The target is a dynein heavy chain C-terminal domain-containing protein from Eumetazoa.

Target sequence: MGLWYSDLLSRVKELDAWTQDMSLPGSVWLGGLFNPQSFLTAVMQQTARKMEWPLDKMCISVEVTKKWSEEMGCAPREGAYVHGLYVEGARWDMSAGSITESRNKELTPLVPVILLRSVTVDRQESRVAQMYACPLYKTKTRGPTFVWTFHMRTRDKPARWILGGVALLLQV

Starting minibinder: GNKEKIKELLRELIFVMAVGYKEGEEKEYKEEVKSLIEEILSLANKEQREKVKNLVFIFIAIFMGDFDVYDEAVEKYIN

Co-folded model of the target and the binder:
């Protein structure tokens, strides 16, 4: 039995369990989605419809939590919790709440659960914290596998991460 | 009750979305998905309807990414 068949069967079984209670998961495995870009657009569309905001004035706010997927009991009131993201070229420091330098032999460490929420561009721009515009790719190939840009908190100048080619990956 | 029929149709919807696409039959595929969603919504009571709409929205995001299909299917159930 190939990895493809086992993976498909596992995903279908997981979603079948959701039909029992007609309920959403506590955290969404973003890398397991067939179309993660369209999911992120959907997060914005849900908020746009609820708040009656124009989509072109909205963006995705990223907040990395201090929790892992097994600790998530229910979906957030607004937006989504997502997991299964890896960072290449850096690591996420939970205590600092920011991107920091890699440790020895730590190639693509896992990032904790991320809370994604839709916010207005004006509100995002008014945040005082220094941010790195981190590209998210599906795979280590990068380039055409681009999904989204996640703005991540950083204590160092963003240029450090740009020069280091720091990116988020859904598959390693 | 209607709950068991809704679960059955949701399982069928997952199956169709996951493995039902055939090259050259995209329109037929989208119509099948839309028809299943409409049938599920027609069986749901008010409380179930909101749960089903939220869940199906996520299924569309997971499998298709085409929210026009969702919007057309739920059109009759918008206030």
């Amino acid at each position: 039995m190939g990895l493809w068949y086992s993976d498909l069967l596992s995903r279908v079984k997981e979603l079948d369990a959701w039909t029992q209670d007609m309920s959403l998961p506590g955290s969404v495995w973003l890398g397991g989605l067939f179309n993660p870009q369209s999911f992120l657009t959907a997060v914005m569309q849900q908020t746009a419809r609820k708040m009656e905001w124009p989509l072109d004035k909205m963006c995705i706010s990223v907040e990395v939590t201090k929790k892992w997927s097994e600790e998530m009991g229910c979906a957030p009131r607004e937006g989504a919790y997502v997991h299964g993201l890896y960072v290449e070229g850096a690591r996420w420091d939970m205590s600092a709440g920011s991107i920091t330098e890699s440790r020895n032999k730590e190639l693509t460490p896992l990032v904790p659960v991320i809370l994604l929420r839709s916010v207005t561009v004006d509100r995002q721009e008014s945040r005082v914290a220094q941010m790195y515009a981190c590209p998210l790719y599906k795979t280590k190939t990068r380039g055409p596998t681009f999904v989204w840009t996640f703005h991540m908190r950083t204590r160092d100048k963003p240029a450090r991460w740009i020069l280091g080619g720091v990116a988020l990956l859904l598959q390693v | 009750g209607n709950k068991e029929k809704i679960k059955e149709l949701l399982r069928e919807l997952i199956f169709v979305m996951a493995v039902g696409y055939k090259e050259g039959e995209e329109k037929e595929y989208k119509e099948e998905v839309k028809s299943l969603i409409e049938e599920i919504l027609s069986l749901a009571n008010k409380e179930q309807r909101e749960k089903v709409k939220n869940l199906v929205f996520i299924f569309i995001a997971i499998f298709m990414g085409d929210f026009d299909v969702y919007d057309e299917a739920v059109e009759k159930y918008i206030n």

Every structure and binding outcome here is a computed prediction, with no experimental measurement behind it.

Q: In round 1, is the binder's I14W variant a weaker or stronger partner for the target?

A: Far weaker, the prediction says. I14, in the binder's first helix, rests against the target's L15. With tryptophan there, the model cannot place the binder reliably. A likely reading is that the bulky indole ring overfills a space suited to isoleucine. The starting design stays.

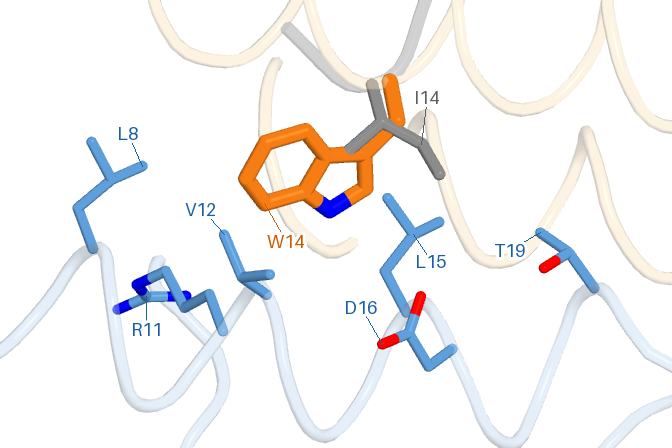
I14W, with the old side chain in gray, the new one in orange and target residues, including V12, L15 and T19, in blue. These views use one predicted model apiece and draw its polar contacts as dashes; the text goes by what most predictions agree on, which may be fewer bonds.

Q: Does F59D gain or lose affinity in round 2?

A: It loses a great deal of predicted affinity. F59, in the binder's third helix, lies against the target's W18, and the aspartate variant has no dependable pose. Trading an aromatic ring for a small charged group probably removes hydrophobic contact and puts a charge where water is scarce. F59 stays.

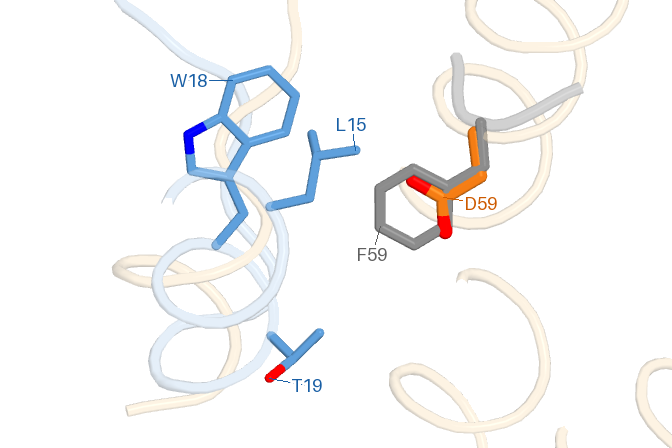
F59D, laid onto the earlier design's pose, with target L15, W18 and T19.

Q: Any binding penalty from I62M in round 3?

A: None; it's a predicted bonus. In the third helix, I62 touches the target's W18. Methionine keeps that contact and also reaches target S38 and F39. Its longer, unbranched side chain seems able to follow the surface further while staying nonpolar. This becomes the best design so far.

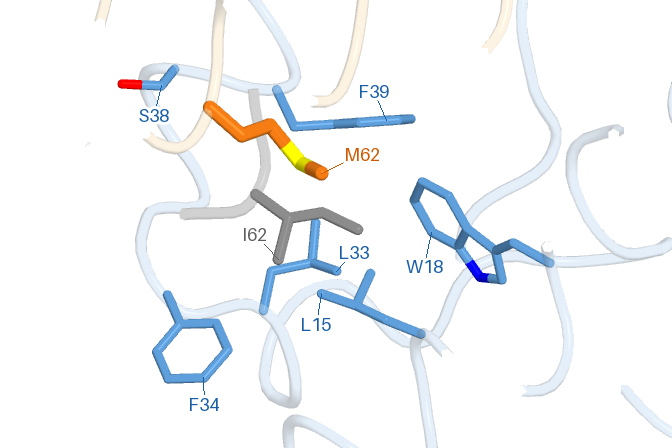
I62M with target W18, S38 and F39.

Q: Round 4 pairs F63L with G65E. Is the result a weaker or stronger partner?

A: Much weaker than the best design so far, by prediction. The binder's F63, in the third helix, nestles against target L15 and F34, while G65 sits in the following loop with no lasting target contact. The double variant yields no trustworthy pose, so this round cannot divide the blame. Both swaps are dropped.

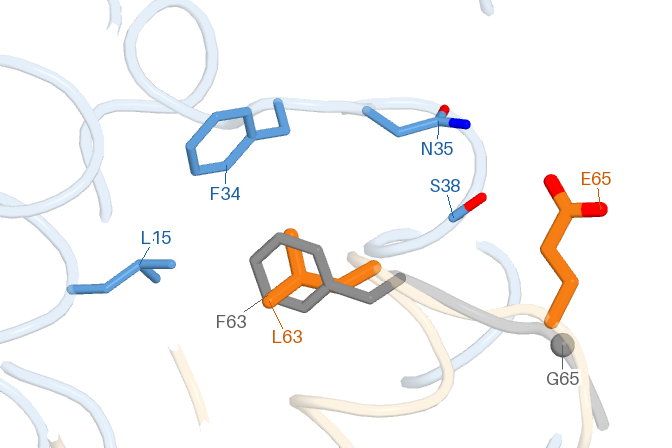
F63L and G65E, laid onto the earlier design's pose, with target L15, F34, N35 and S38.

Q: Does F63L alone gain or lose affinity in round 5?

A: It loses modelled affinity, though less than the pair did. Leucine still touches the target's L15 but no longer reaches F34. Nearby, binder F59 leaves target W18, and both it and M62 meet L15. The binder's R11 also gains a hydrogen bond to target Q20. These adjustments apparently fail to make up for the missing ring, and F63 stays.

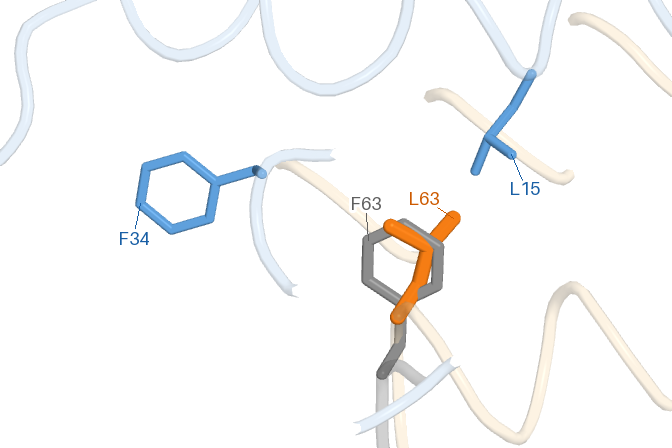
F63L with target L15 and F34.

Q: Any binding penalty from K22E and I78E together in round 6?

A: No, the pair is computed to be a bonus. Both are binder loop positions with no steady hold on the target before or after. Elsewhere, binder K3 meets target M22, and binder K51 hydrogen bonds to the backbone of target D21. The swaps make the binder more negative and replace a greasy side chain near its end, which might help indirectly. Neither can be credited alone, and both carry forward.

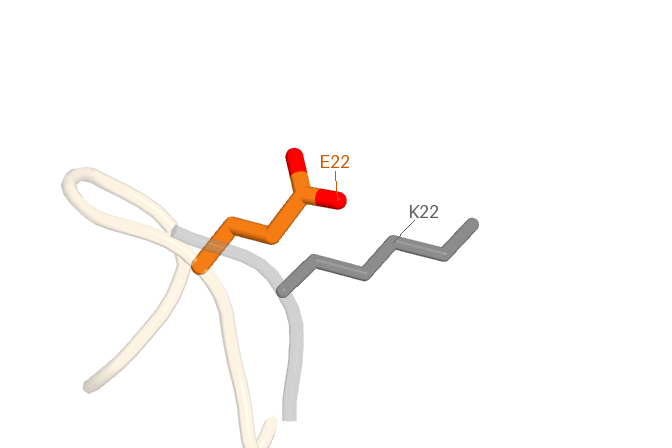
K22E, with no target residue close enough to be drawn.

Q: Is round 7's A61G variant a weaker or stronger partner?

A: Stronger, it appears from the model. A61, in the third helix, presses against the target's A42, whereas glycine only grazes A42 and S38. Meanwhile binder N54 gains a backbone hydrogen bond with target Q46, and binder I58 reaches target V43. Glycine usually costs a helix some stability, but removing a methyl group here may let the surfaces settle closer together. G61 joins the best design so far.

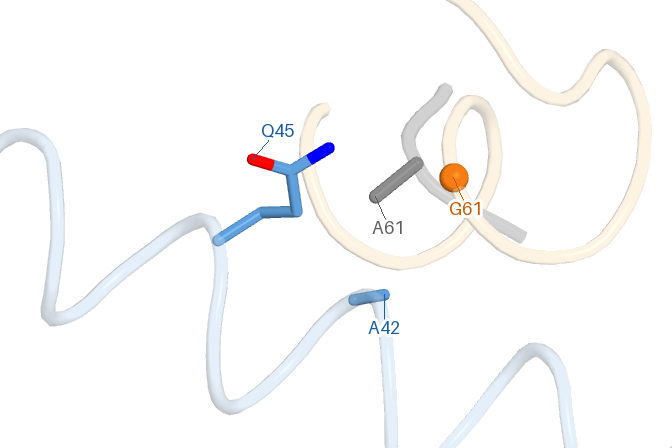
A61G with target A42 and Q45.

Q: Do V52A and G65E gain or lose affinity in round 8?

A: Neither; predicted affinity is about conserved. Shortening V52, in the third helix, leaves only a glancing touch on target M22, although binder L10 now meets that methionine. The loop's E65, like the glycine, makes no lasting contact. The bond from binder K51 to target D21 goes, as does binder L55's contact with target S23. Having other neighbors around M22 may cushion the change. Neither swap is kept.

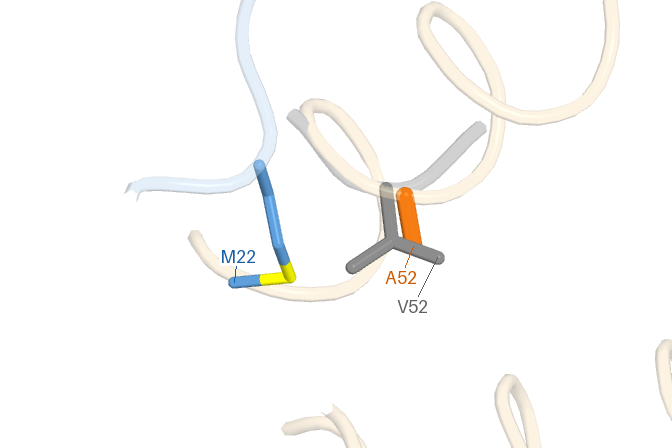
V52A with target M22.

Q: Any binding penalty from F59T in round 9?

A: Yes, a large predicted penalty. Threonine loses the phenylalanine's contact with target W18 and finds no steady replacement. Binder L55 also comes off W18, and new contacts, such as binder I58 with target L24, evidently don't compensate. Since aspartate and threonine both fare badly, the position probably needs a large nonpolar side chain. F59 stays.

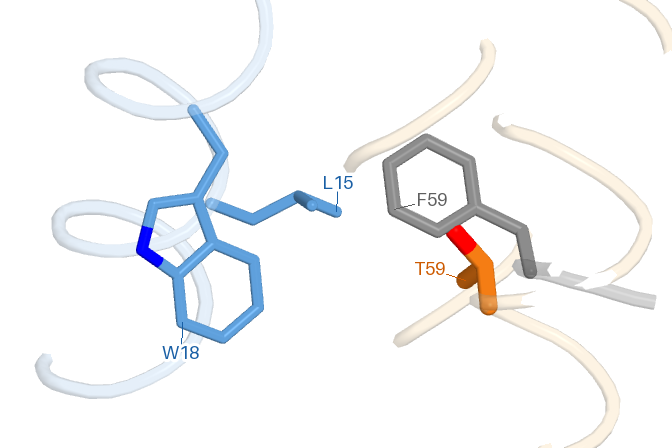
F59T with target L15 and W18.

Q: Round 10 combines E25K with F63L. Weaker or stronger partner?

A: Far weaker, according to the prediction. The binder's loop position 25 has no steady target contact with either charge. L63 again keeps target L15 and loses F34, and binder N54 and I58 lose their contacts with target Q46. F63L was already costly alone, but on an earlier design, so E25K's share is unclear. Both are set aside.

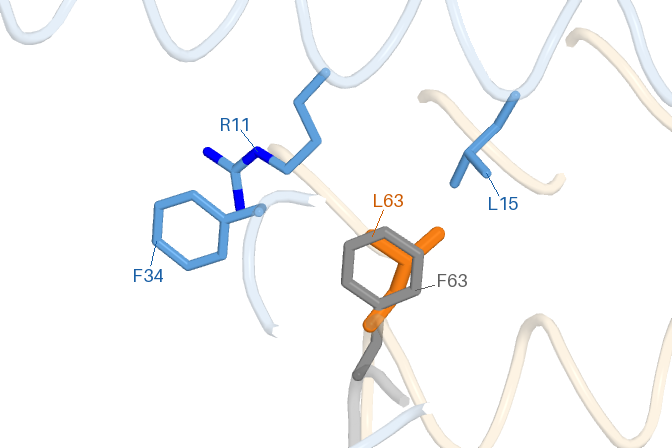
F63L with the target's R11, L15 and F34.

Q: Does F63I gain or lose affinity in round 11?

A: It loses computed affinity by a wide margin. Isoleucine touches both target L15 and F34, just as phenylalanine does, so the local contacts don't explain the drop. Further off, binder K7 loses its hydrogen bond to target Q20, and binder F15 leaves target L8. Taken with the leucine variants, this suggests that a smaller, branched side chain cannot match the fit of a flat aromatic ring. F63 stays.

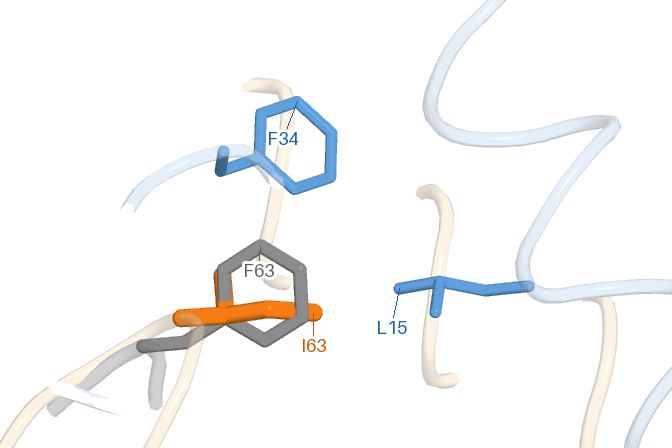
F63I with target L15 and F34.

Q: Any binding penalty from Y77V in round 12?

A: Essentially none is predicted, and no bonus either. Position 77 lies in the binder's tail, where neither tyrosine nor valine holds on to the target. Binder F15 slips off target L8 and binder Q48 off target M22 at little apparent cost, so those contacts may be dispensable. The best design so far is unchanged.

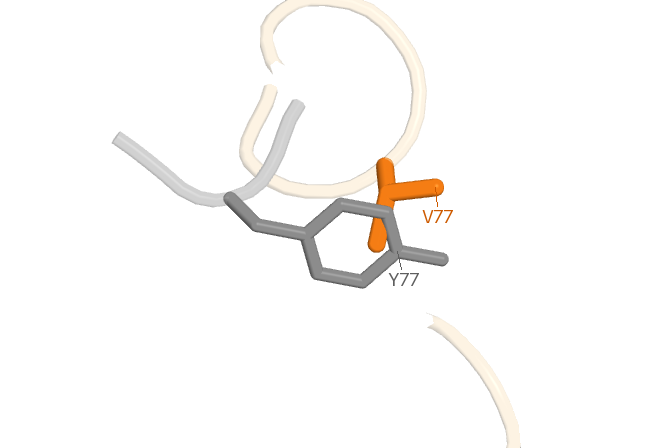
Y77V, with the old binder laid onto the new pose and no target residue close enough to be drawn.

Q: Is round 13's variant, with V69P and Y77V, a weaker or stronger partner?

A: Apparently neither, in the model. Position 69, in the binder's fourth helix, has no regular target contact before or after, and nor does 77. Binder K51 stops leaning on target M22. Proline often disrupts helices, but it may be tolerated here because it falls near the helix's start. Neither swap carries forward.

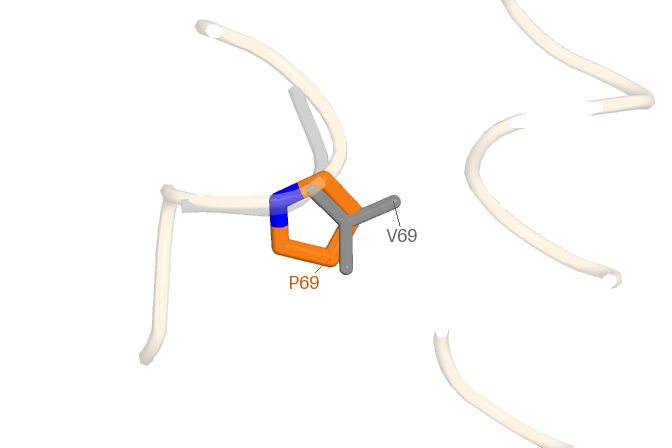
V69P, with no target residue close enough to be drawn.

Q: Does N54T gain or lose affinity in round 14?

A: It is expected to lose affinity. The backbone hydrogen bond between this third-helix position and target Q46 survives the swap, so the contacts offer no explanation. Threonine branches close to the backbone and may simply sit less comfortably in this helix. N54 stays.

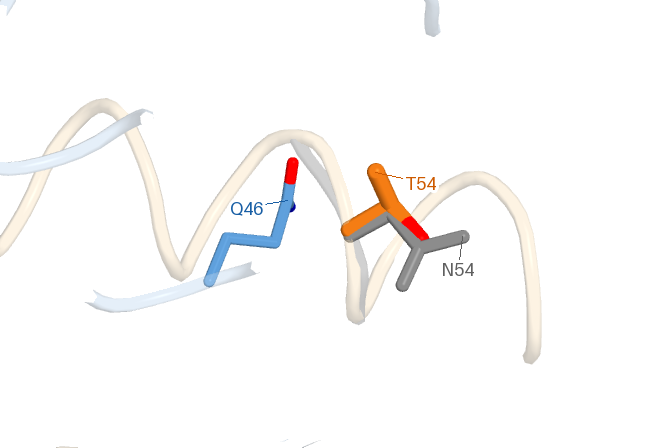
N54T with target Q46.

Q: Any binding penalty from N54Q with D71T in round 15?

A: Yes, the modelled penalty is heavy. Q54 gives up the backbone hydrogen bond with target Q46 and lies against target L24 instead. In the fourth helix, D71's salt bridge with target R49 gives way to a faint touch from threonine. The whole binder shifts, with its K7 losing target T19 and its R11 coming off target D16. Either swap, or both, could drive that move, and neither is kept.

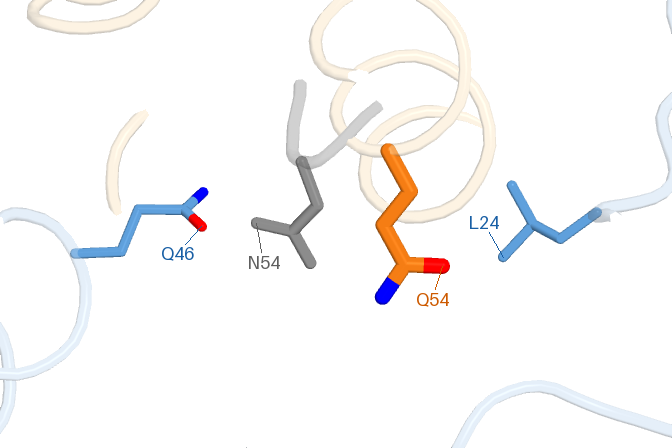
N54Q with target L24 and Q46.

Q: Is round 16's D71R variant a weaker or stronger partner?

A: Weaker, the model suggests. The binder's aspartate pairs with target R49, while arginine finds no steady contact, and binder K51 also leaves target M22. Replacing an attractive pair with like charges plausibly explains the loss. D71 stays.

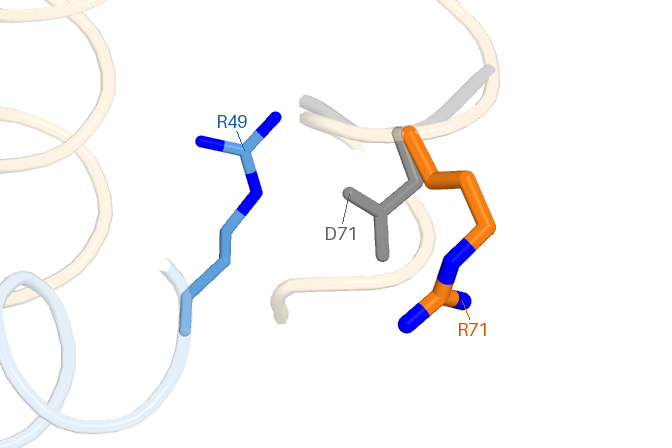
D71R with target R49.

The best design overall is the one from round 7, carrying K22E, A61G, I62M and I78E. It is predicted to bind far better than the start, and its modelled interface is confident.

Final minibinder: GNKEKIKELLRELIFVMAVGYEEGEEKEYKEEVKSLIEEILSLANKEQREKVKNLVFIFIGMFMGDFDVYDEAVEKYEN

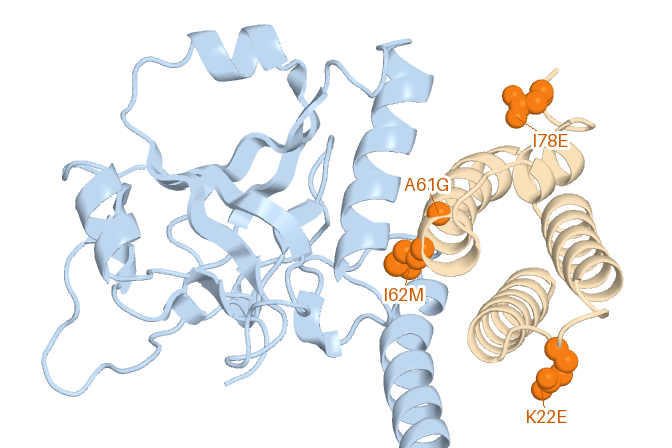
The final complex, with the target in pale blue, the binder in pale orange and side chains that differ from the start as orange spheres.

For this target, the predictions favor a closely fitted hydrophobic core supplied by the binder's first and third helices. Keep phenylalanine at binder position 59 against target W18, and at 63 against target L15 and F34. A flexible methionine suits 62, where it reaches target W18, L33 and F39. Size matters in both directions: isoleucine is preferred to tryptophan at 14, and glycine to alanine at 61, opposite target A42. Binder L55, F57 and I58 extend this surface, though no round changes them.

Around the core, the predictions favor asparagine at binder position 54, near target Q46, and an acidic residue at 71, facing target R49. The binder's R11 forms another salt bridge, untested here, with target D16. Glutamates at 22 and 78 help as a pair without steady target contact of their own. The swaps to avoid are small polar or charged residues at 59, leucine or isoleucine at 63, a bulky ring at 14, threonine at 54 and a positive charge at 71.